An isoleucine on a helix, surrounded by charged residues, marked this site on the target, a transposase IS111A/IS1328/IS1533 N-terminal domain-containing protein from Bacillota. The binder was an antibody Fv. However plausible they seem, all structures and binding effects here were predicted, not measured.

Target: MEGPIISIDVSNGNSHYILFEKNNKKVGGVHKINHDVEGFARLKTDIKILSDKVGEKVCVVYEATGVYTHPLQRFLEKMISNNISFRR

Starting design: VH: QVQLQESGPGLVKPSQTLSLTCSFSGFSLSTDDNVVGWIRQPSGKGLEWLAHIHFLGTKYYNPSLKSRLTISKDTSKNQVSLKITSVTAADTAVYFCARRKEYGPYFESWGQGTLVTVSS VL: DIQMTQSTSSLSASVGDRVTITCRASQSVTYGANWYQQKPGKAVKLLIYWADKLQSGVPSRFSGSGSGTDYTLTISSLQQEDFATYFCQQSSYDGSTFGQGTKLEIK

Backbone model:
């Protein structure tokens, strides 16, 4: 995958994610958020900054495994815009 | 046009609490995805980030100073305040407030700064 | 916490020189370094953000580069008004760290 990616590992009530610029270039470290207003605001911020910095939509990648992903999925669906493309 | 102005006591005695206010215009902490932060500079020294507050009210502090710092906002007055408890001479500095956007973690606009001296 | 180190505390150069100021992070910086200019008695001014983006209103003689841990600010042809102290910074959602500053003195 050539464009920017956020790879998300979803747990019960929280997620960890890693940012990639083009060509799988990892940037920064591992980020952790809780599935609450502040945590999703932080994730939204990282998605938008990465998209603006690279000039492309960010592909969000995560495993859709049961109920743990529902809060994240709902948040991402509300965010569907020029900054995000969605992939399971 | 974004403007920020710091106000403070000028002189504070050791062990007291230093209180600072940032008054700003040209943006809002309620609707514009803005972040306001405090940075200080001792005379002849570098810049030290102290704290910032996001428009939703989430607060972050410099870990080395966290136990002494309190940041707060008054969105209706377009003000952000910083308190520093138990001050010493090491807290003597010019104090700046500055604004960044939520989606731009770089301080685009700075106040002129206010000097605070801690002296007996 | 990420430390930002500017190993050169002061630097002398002449008008017209190409000047490079360096900054090293203790670990990889997610969005790259930002660069600021400070002149005595003046508000701090943003020059470069996200390692290499020029802020609006900043002269094109300023440029930034770098990735990971190593970042540079370059002034391609030094002008009299560029006498100042320059700070690098990493910044994120939850915090910020500045380098110690590099004072640029005109010979």
């Amino acid at each position: 995958m050539e464009g920017p990616i956020i790879s998300i590992d979803v747990s019960n009530g929280n997620s960890h994610y890693i940012l990639f610029e083009k060509n799988n270039k990892k940037v920064g470290g591992v980020h952790k958020i809780n599935h609450d207003v502040e945590g999703f605001a932080r994730l939204k911020t990282d998605i938008k900054i990465l998209s603006d910095k690279v000039g492309e939509k960010v592909c969000v990648v995560y495993e859709a495994t049961g109920v743990y992903t529902h809060p994240l999925q709902r948040f991402l669906e509300k965010m569907i815009s020029n900054n995000i493309s969605f992939r399971r | 046009q974004v403007q920020l102005q710091e106000s403070g006591p000028g002189l504070v005695k050791p062990s007291q609490t230093l209180s600072l206010t940032c008054s700003f215009s040209g943006f809002s902490l309620s609707t514009d995805d803005n972040v306001v932060g405090w940075i200080r500079q001792p005379s002849g020294k570098g810049l030290e980030w102290l704290a910032h507050i996001h428009f939703l009210g989430t607060k972050y502090y410099n870990p080395s100073l966290k136990s002494r710092l309190t940041i707060s906002k008054d969105t209706s007055k377009n003000q952000v305040s910083l308190k520093i408890t138990s001050v010493t001479a090491a807290d003597t500095a010019v104090y700046f407030c500055a604004r960044r956007k939520e989606y731009g973690p770089y301080f685009e606009s700075w106040g002129q700064g206010t000097l605070v001296t801690v002296s007996s | 916490d990420i430390q930002m180190t500017q190993s050169t505390s002061s630097l002398s150069a002449s008008v017209g020189d190409r000047v490079t100021i360096t900054c090293r992070a203790s670990q990889s910086v997610t969005y790259g370094a930002n660069w600021y200019q400070q002149k005595p008695g003046k508000a701090v001014k943003l020059l470069i953000y996200w390692a290499d983006k020029l802020q609006s209103g900043v002269p094109s003689r300023f440029s930034g580069s770098g990735s990971g841990t190593d970042y540079t600010l370059t002034i391609s042809s030094l002008q009299q008004e560029d006498f100042a102290t320059y700070f690098c910074q990493q910044s994120s959602y939850d915090g910020s760290t500045f380098g110690q500053g590099t004072k640029l003195e005109i010979k």

Numbering is sequential along each chain. Binder residues are labelled VH or VL, and all others belong to the target. The baseline means the best design so far.

## Design 1: VL Y31F

VL Y31, in CDR-L1, lay against target D46 and I49 and hydrogen-bonded to D46. Predicted binding was about the same with phenylalanine, so tyrosine stayed. The new ring lost the hydrogen bond but also reached L19 and L50, perhaps an even trade.

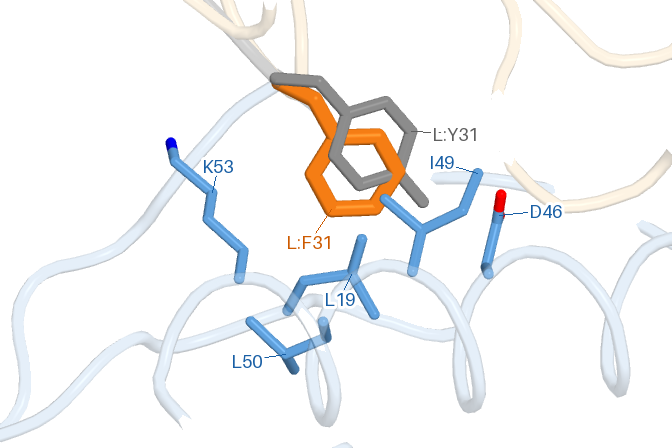
VL Y31F, with the old side chain gray, the new one orange, and target L19, D46, I49, L50 and K53 blue. Throughout, dashed lines are the polar contacts of just the one model drawn; the text goes by what most predictions agree on, which may be fewer bonds.

## Design 2: VL K53Q

VL K53, in CDR-L2, had no lasting contact with the target. The mutant ranked lower and was dropped. Glutamine made no steady contact either, so the contacts left this result unexplained.

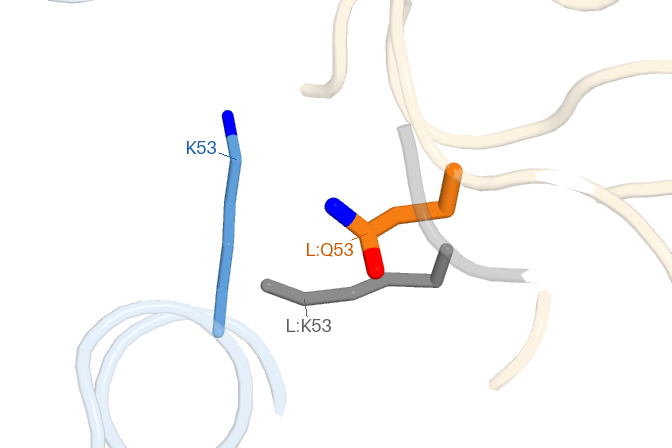
VL K53Q near target K53.

## Design 3: VH P105L

VH P105, in CDR-H3, rested on target I49. Leucine was predicted to boost binding greatly, and this design became the baseline. The new side chain also met I49, while VH Y103 gained contact with K44. Leucine may have fitted this nonpolar spot better, or removing proline's backbone constraint may have let the loop settle.

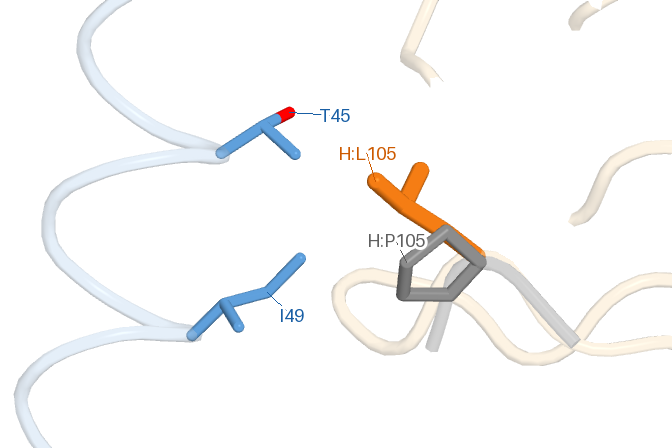
VH P105L with target T45 and I49.

## Design 4: VH Y60H

VH Y60, in CDR-H2, hydrogen-bonded to target E38. The predicted effect of histidine was neutral, and the baseline stood. Histidine made the same bond, which probably let it stand in for tyrosine.

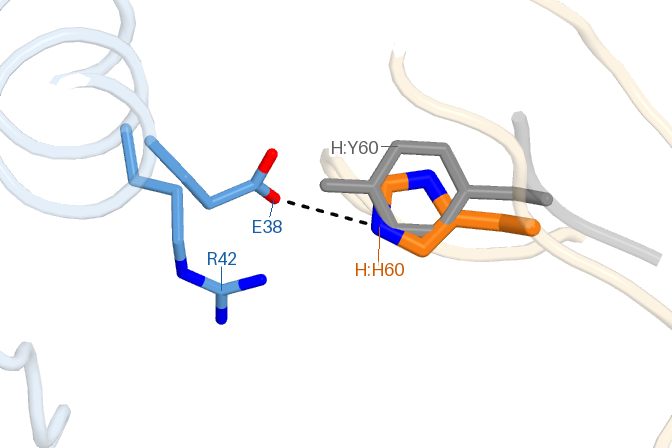
VH Y60H with target E38 and R42.

## Design 5: VL T30S

VL T30, in CDR-L1, grazed target L19, V27, G28 and H31. Serine ranked about level and was not kept. It brushed the same residues plus E21, and VL S28 hydrogen-bonded to the G28 backbone, apparently adding little.

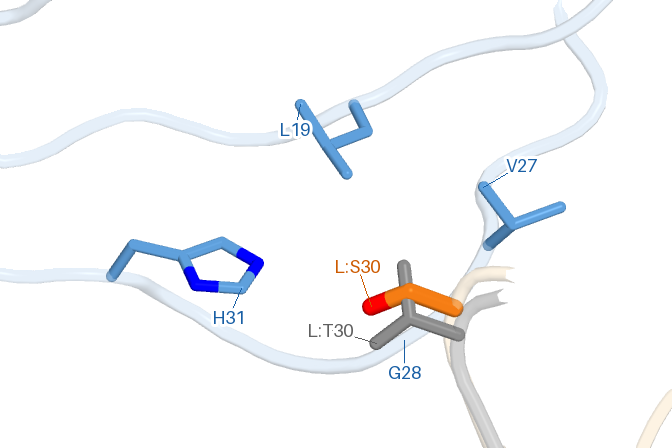
VL T30S with target L19, V27, G28 and H31.

## Design 6: VH Y60F, VH E102Q, VL Y31F

In the baseline, VH Y60 hydrogen-bonded to target E38, while VH E102 in CDR-H3 no longer held its initial bond to T45. VL Y31 touched L19, D46 and I49 and bonded to D46. Together, the mutations were predicted to boost binding, and all three entered the baseline.

VH F60 only skimmed E38 and R42, but VH T58 and VL Y93 gained hydrogen bonds to E38, and VH Q102 bonded to T45. VL F31 exchanged the D46 bond for contact with L50 and a bond from its backbone to target K53. VL T30 settled against V27, while VL D94 lost its packing against R42. A neutral amide may have suited T45 better than a carboxylate did, but no single mutation could be credited.

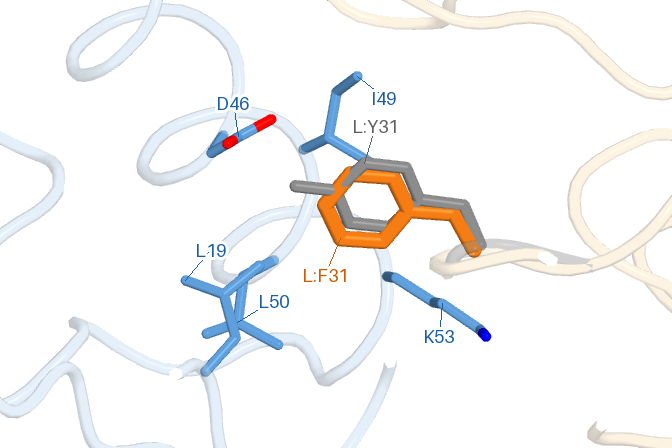
VL Y31F with target L19, D46, I49, L50 and K53.

## Design 7: VL T30S

VL T30 now lay against target V27 and G28. Serine again left predicted binding about unchanged and was set aside. Its own contacts were light, and VL F31 lost its backbone bond. New hydrogen bonds from VL S28 to the G28 backbone and from VL S67 to K25 may have compensated.

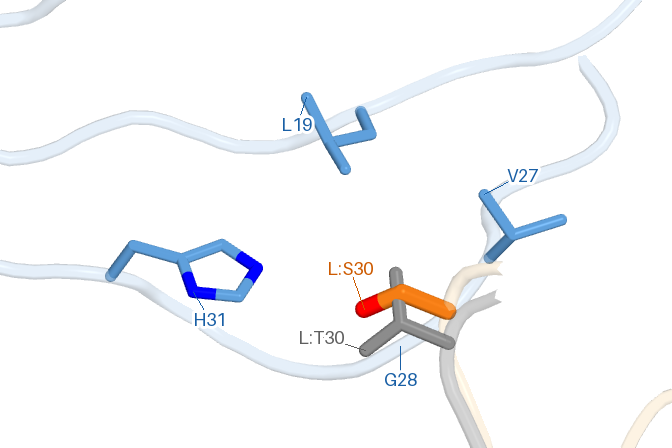
VL T30S beside target L19, V27, G28 and H31.

## Design 8: VL V29I

VL V29, in CDR-L1, made no consistent target contact. The design ranked alongside the baseline, which was retained. Isoleucine did not engage the target either, probably explaining the tolerance, although VL T30 lost its packing against V27.

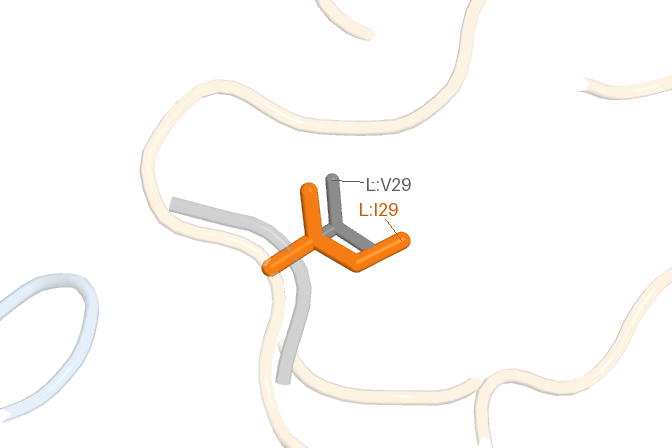
VL V29I, with no target residue close enough to draw.

## Design 9: VL S28E, VL F31Y, VL W50M

VL S28 brushed target G28, and VL F31 covered L19, D46, I49 and L50. VL W50, in CDR-L2, lay across I49, D52 and K53. Predicted binding was far weaker, and the mutations were discarded.

VL E28 still only brushed G28. VL Y31 regained the D46 bond but lost L50 and the backbone bond, and VL M50 missed D52. VL K53 met target K53, while VH Q102 lost its bond to T45. Since tyrosine and phenylalanine had ranked alike in design 1, losing the broad tryptophan ring was a plausible cause, though not an isolated one.

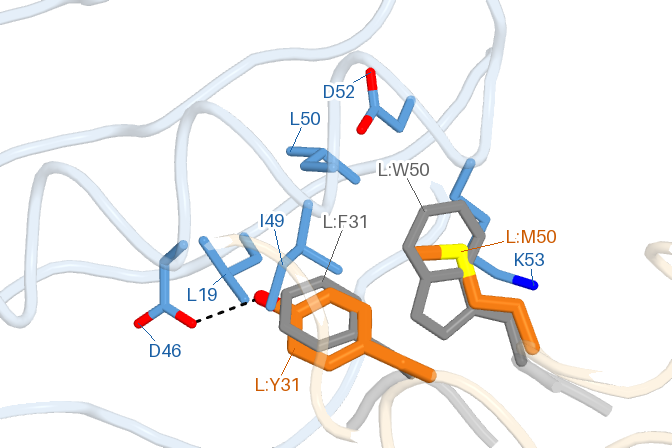
VL F31Y and VL W50M with target L19, D46, I49, L50, D52 and K53.

## Design 10: VH F60S, VH Y103W, VL F31V

VH F60 skimmed target E38 and R42, VH Y103 lay along K44, T45 and K48, and VL F31 occupied the patch around I49. This combination ranked far lower and was dropped. No reliable binding pose emerged, so contacts could not explain why.

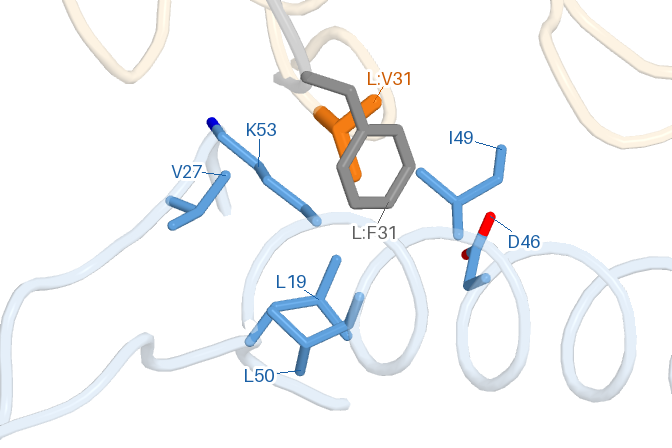
VL F31V with target L19, V27, D46, I49, L50 and K53.

## Design 11: VH T58N, VH Q102N, VL Y93V

VH T58 hydrogen-bonded to target E38, and VH Q102 to T45. VL Y93, in CDR-L3, bonded to E38 and spanned A41, R42 and T45. The predicted effect was negative, so the baseline held. VH N58 lost steady contact, VH N102 merely grazed T45, and VL V93 kept only T45. The shorter side chains at the latter two positions probably lacked reach.

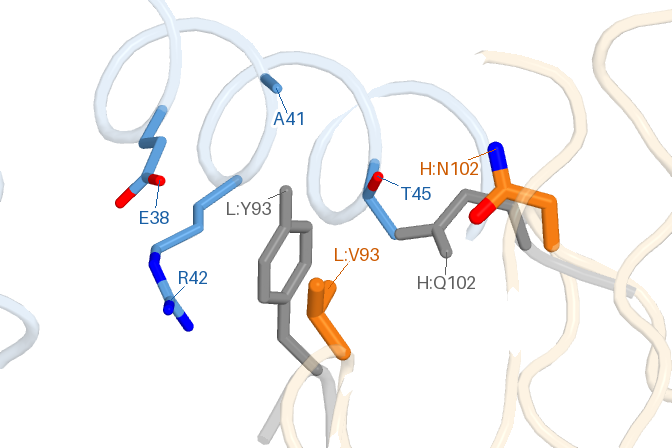
VL Y93V and VH Q102N with target E38, A41, R42 and T45.

## Design 12: VL S28Q

VL S28, in CDR-L1, lightly touched target G28. Glutamine made little difference to predicted binding and was not adopted. Its contact was equally faint, suggesting a tolerant position at the rim.

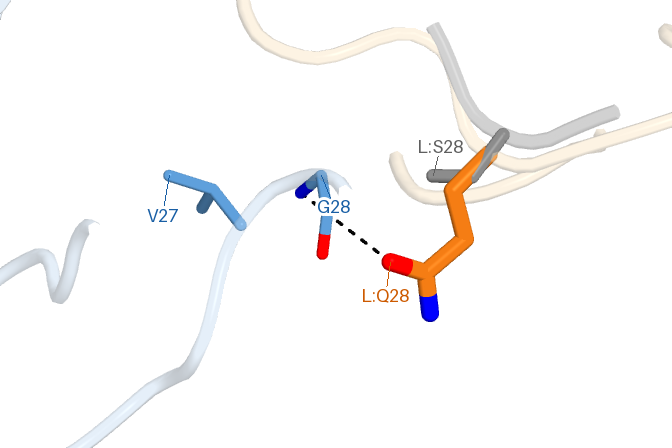
VL S28Q with target V27 and G28.

## Design 13: VL Y93H

VL Y93 bonded to target E38 and lay along the helix as far as T45. With histidine, the design was predicted to bind about as well, and tyrosine remained. The smaller ring kept R42 and T45 and hydrogen-bonded to D46, possibly offsetting the loss of E38 and A41.

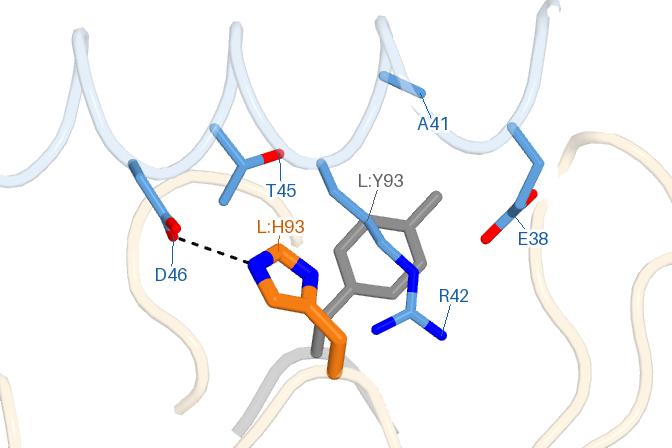
VL Y93H with target E38, A41, R42, T45 and D46.

## Design 14: VH L56Q, VH F60E, VH Y103L

In CDR-H2, VH L56 grazed target V37 and VH F60 skimmed E38 and R42. VH Y103 covered K44, T45 and K48. The mutations were predicted to diminish binding sharply, and none was kept.

VH Q56 brushed A41. VH E60 formed a salt bridge with R42 but sat near the like-charged E38, and VH L103 held only K48. CDR-L1 also lost contacts with V27, G28 and K53. Charge repulsion and reduced coverage of the helix may both have contributed.

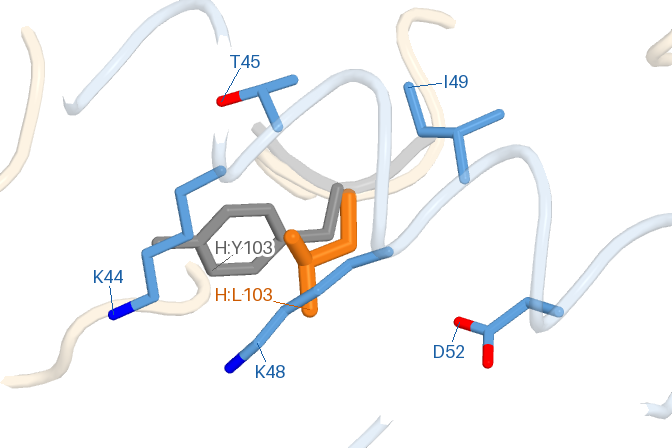
VH Y103L with target K44, T45, K48, I49 and D52.

## Design 15: VH L56M, VL G32A, VL Y93R

VH L56 and VL G32 made glancing contacts with target V37 and K53, respectively, while VL Y93 spanned E38, A41, R42 and T45. The design was predicted to bind far worse, leaving the baseline in place.

Neither VH M56 nor VL A32 held a steady contact. VL R93 formed a salt bridge with E38 and touched A41, but left R42 and T45. Despite some gains elsewhere in VL, the hydrogen bonds from VH T58 and VH Q102 disappeared, as did a salt bridge between VH D32 and K44. The Fv may have shifted at the expense of VH.

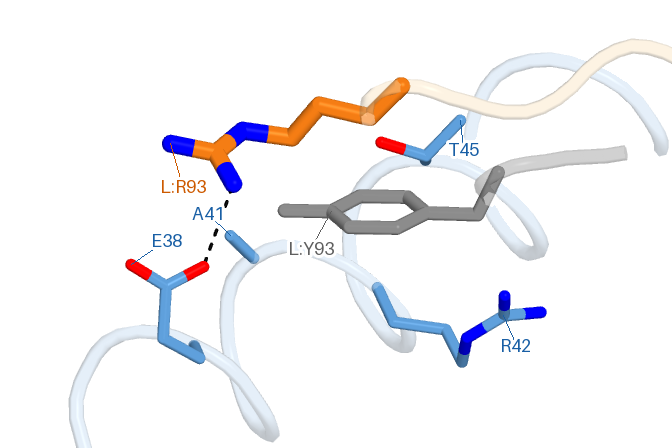
VL Y93R with target E38, A41, R42 and T45.

## Design 16: VH F60W, VH Y103F, VL F31L

VH F60 sat loosely by target E38 and R42, VH Y103 rested on K44, T45 and K48, and VL F31 covered the I49 patch. The predicted effect was strongly negative, and the mutations were rejected. The binder could not be placed with confidence, leaving the cause unresolved.

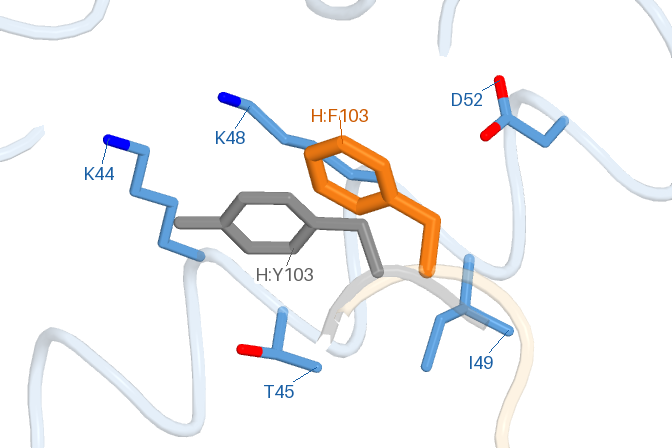
VH Y103F with target K44, T45, K48, I49 and D52.

## What the predictions favored

Design 6 was the best overall and ranked far higher than the start. It carried VH Y60F, VH E102Q, VH P105L and VL Y31F.

Final design: VH: QVQLQESGPGLVKPSQTLSLTCSFSGFSLSTDDNVVGWIRQPSGKGLEWLAHIHFLGTKFYNPSLKSRLTISKDTSKNQVSLKITSVTAADTAVYFCARRKQYGLYFESWGQGTLVTVSS VL: DIQMTQSTSSLSASVGDRVTITCRASQSVTFGANWYQQKPGKAVKLLIYWADKLQSGVPSRFSGSGSGTDYTLTISSLQQEDFATYFCQQSSYDGSTFGQGTKLEIK

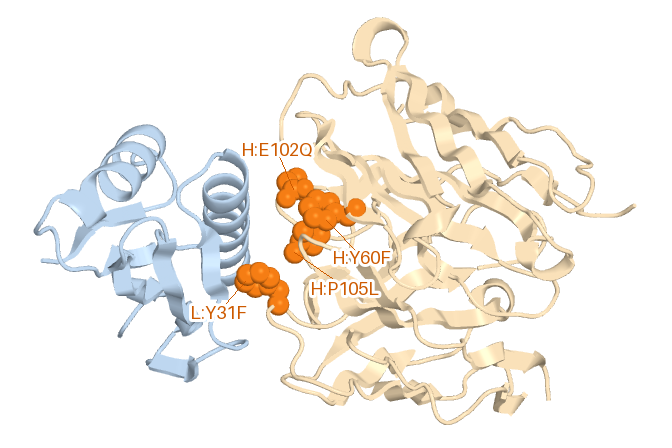
The final complex, with the target pale blue, the binder pale orange and the mutated side chains as orange spheres.

The predictions favored nonpolar cover around target I49: leucine at VH 105, an aromatic ring at VL 31 and tryptophan at VL 50. Only the leucine had a benefit shown in isolation. Along the helix, they favored tyrosine at VH 103 and a hydrogen-bonding ring, tyrosine or histidine, at VL 93. Neutral polar VH T58 and VH Q102 bonded to E38 and T45, while acidic VH D32 and VL D94 paired with K44 and R42.

Mild mutations at VL 28 to 30 made little predicted difference. The changes to avoid were VL K53Q and the combinations that replaced the rings at VL 31, VL 50, VL 93 or VH 103 with nonaromatic side chains, even when a new salt bridge formed. Because those mutations came in groups, their individual costs remained uncertain.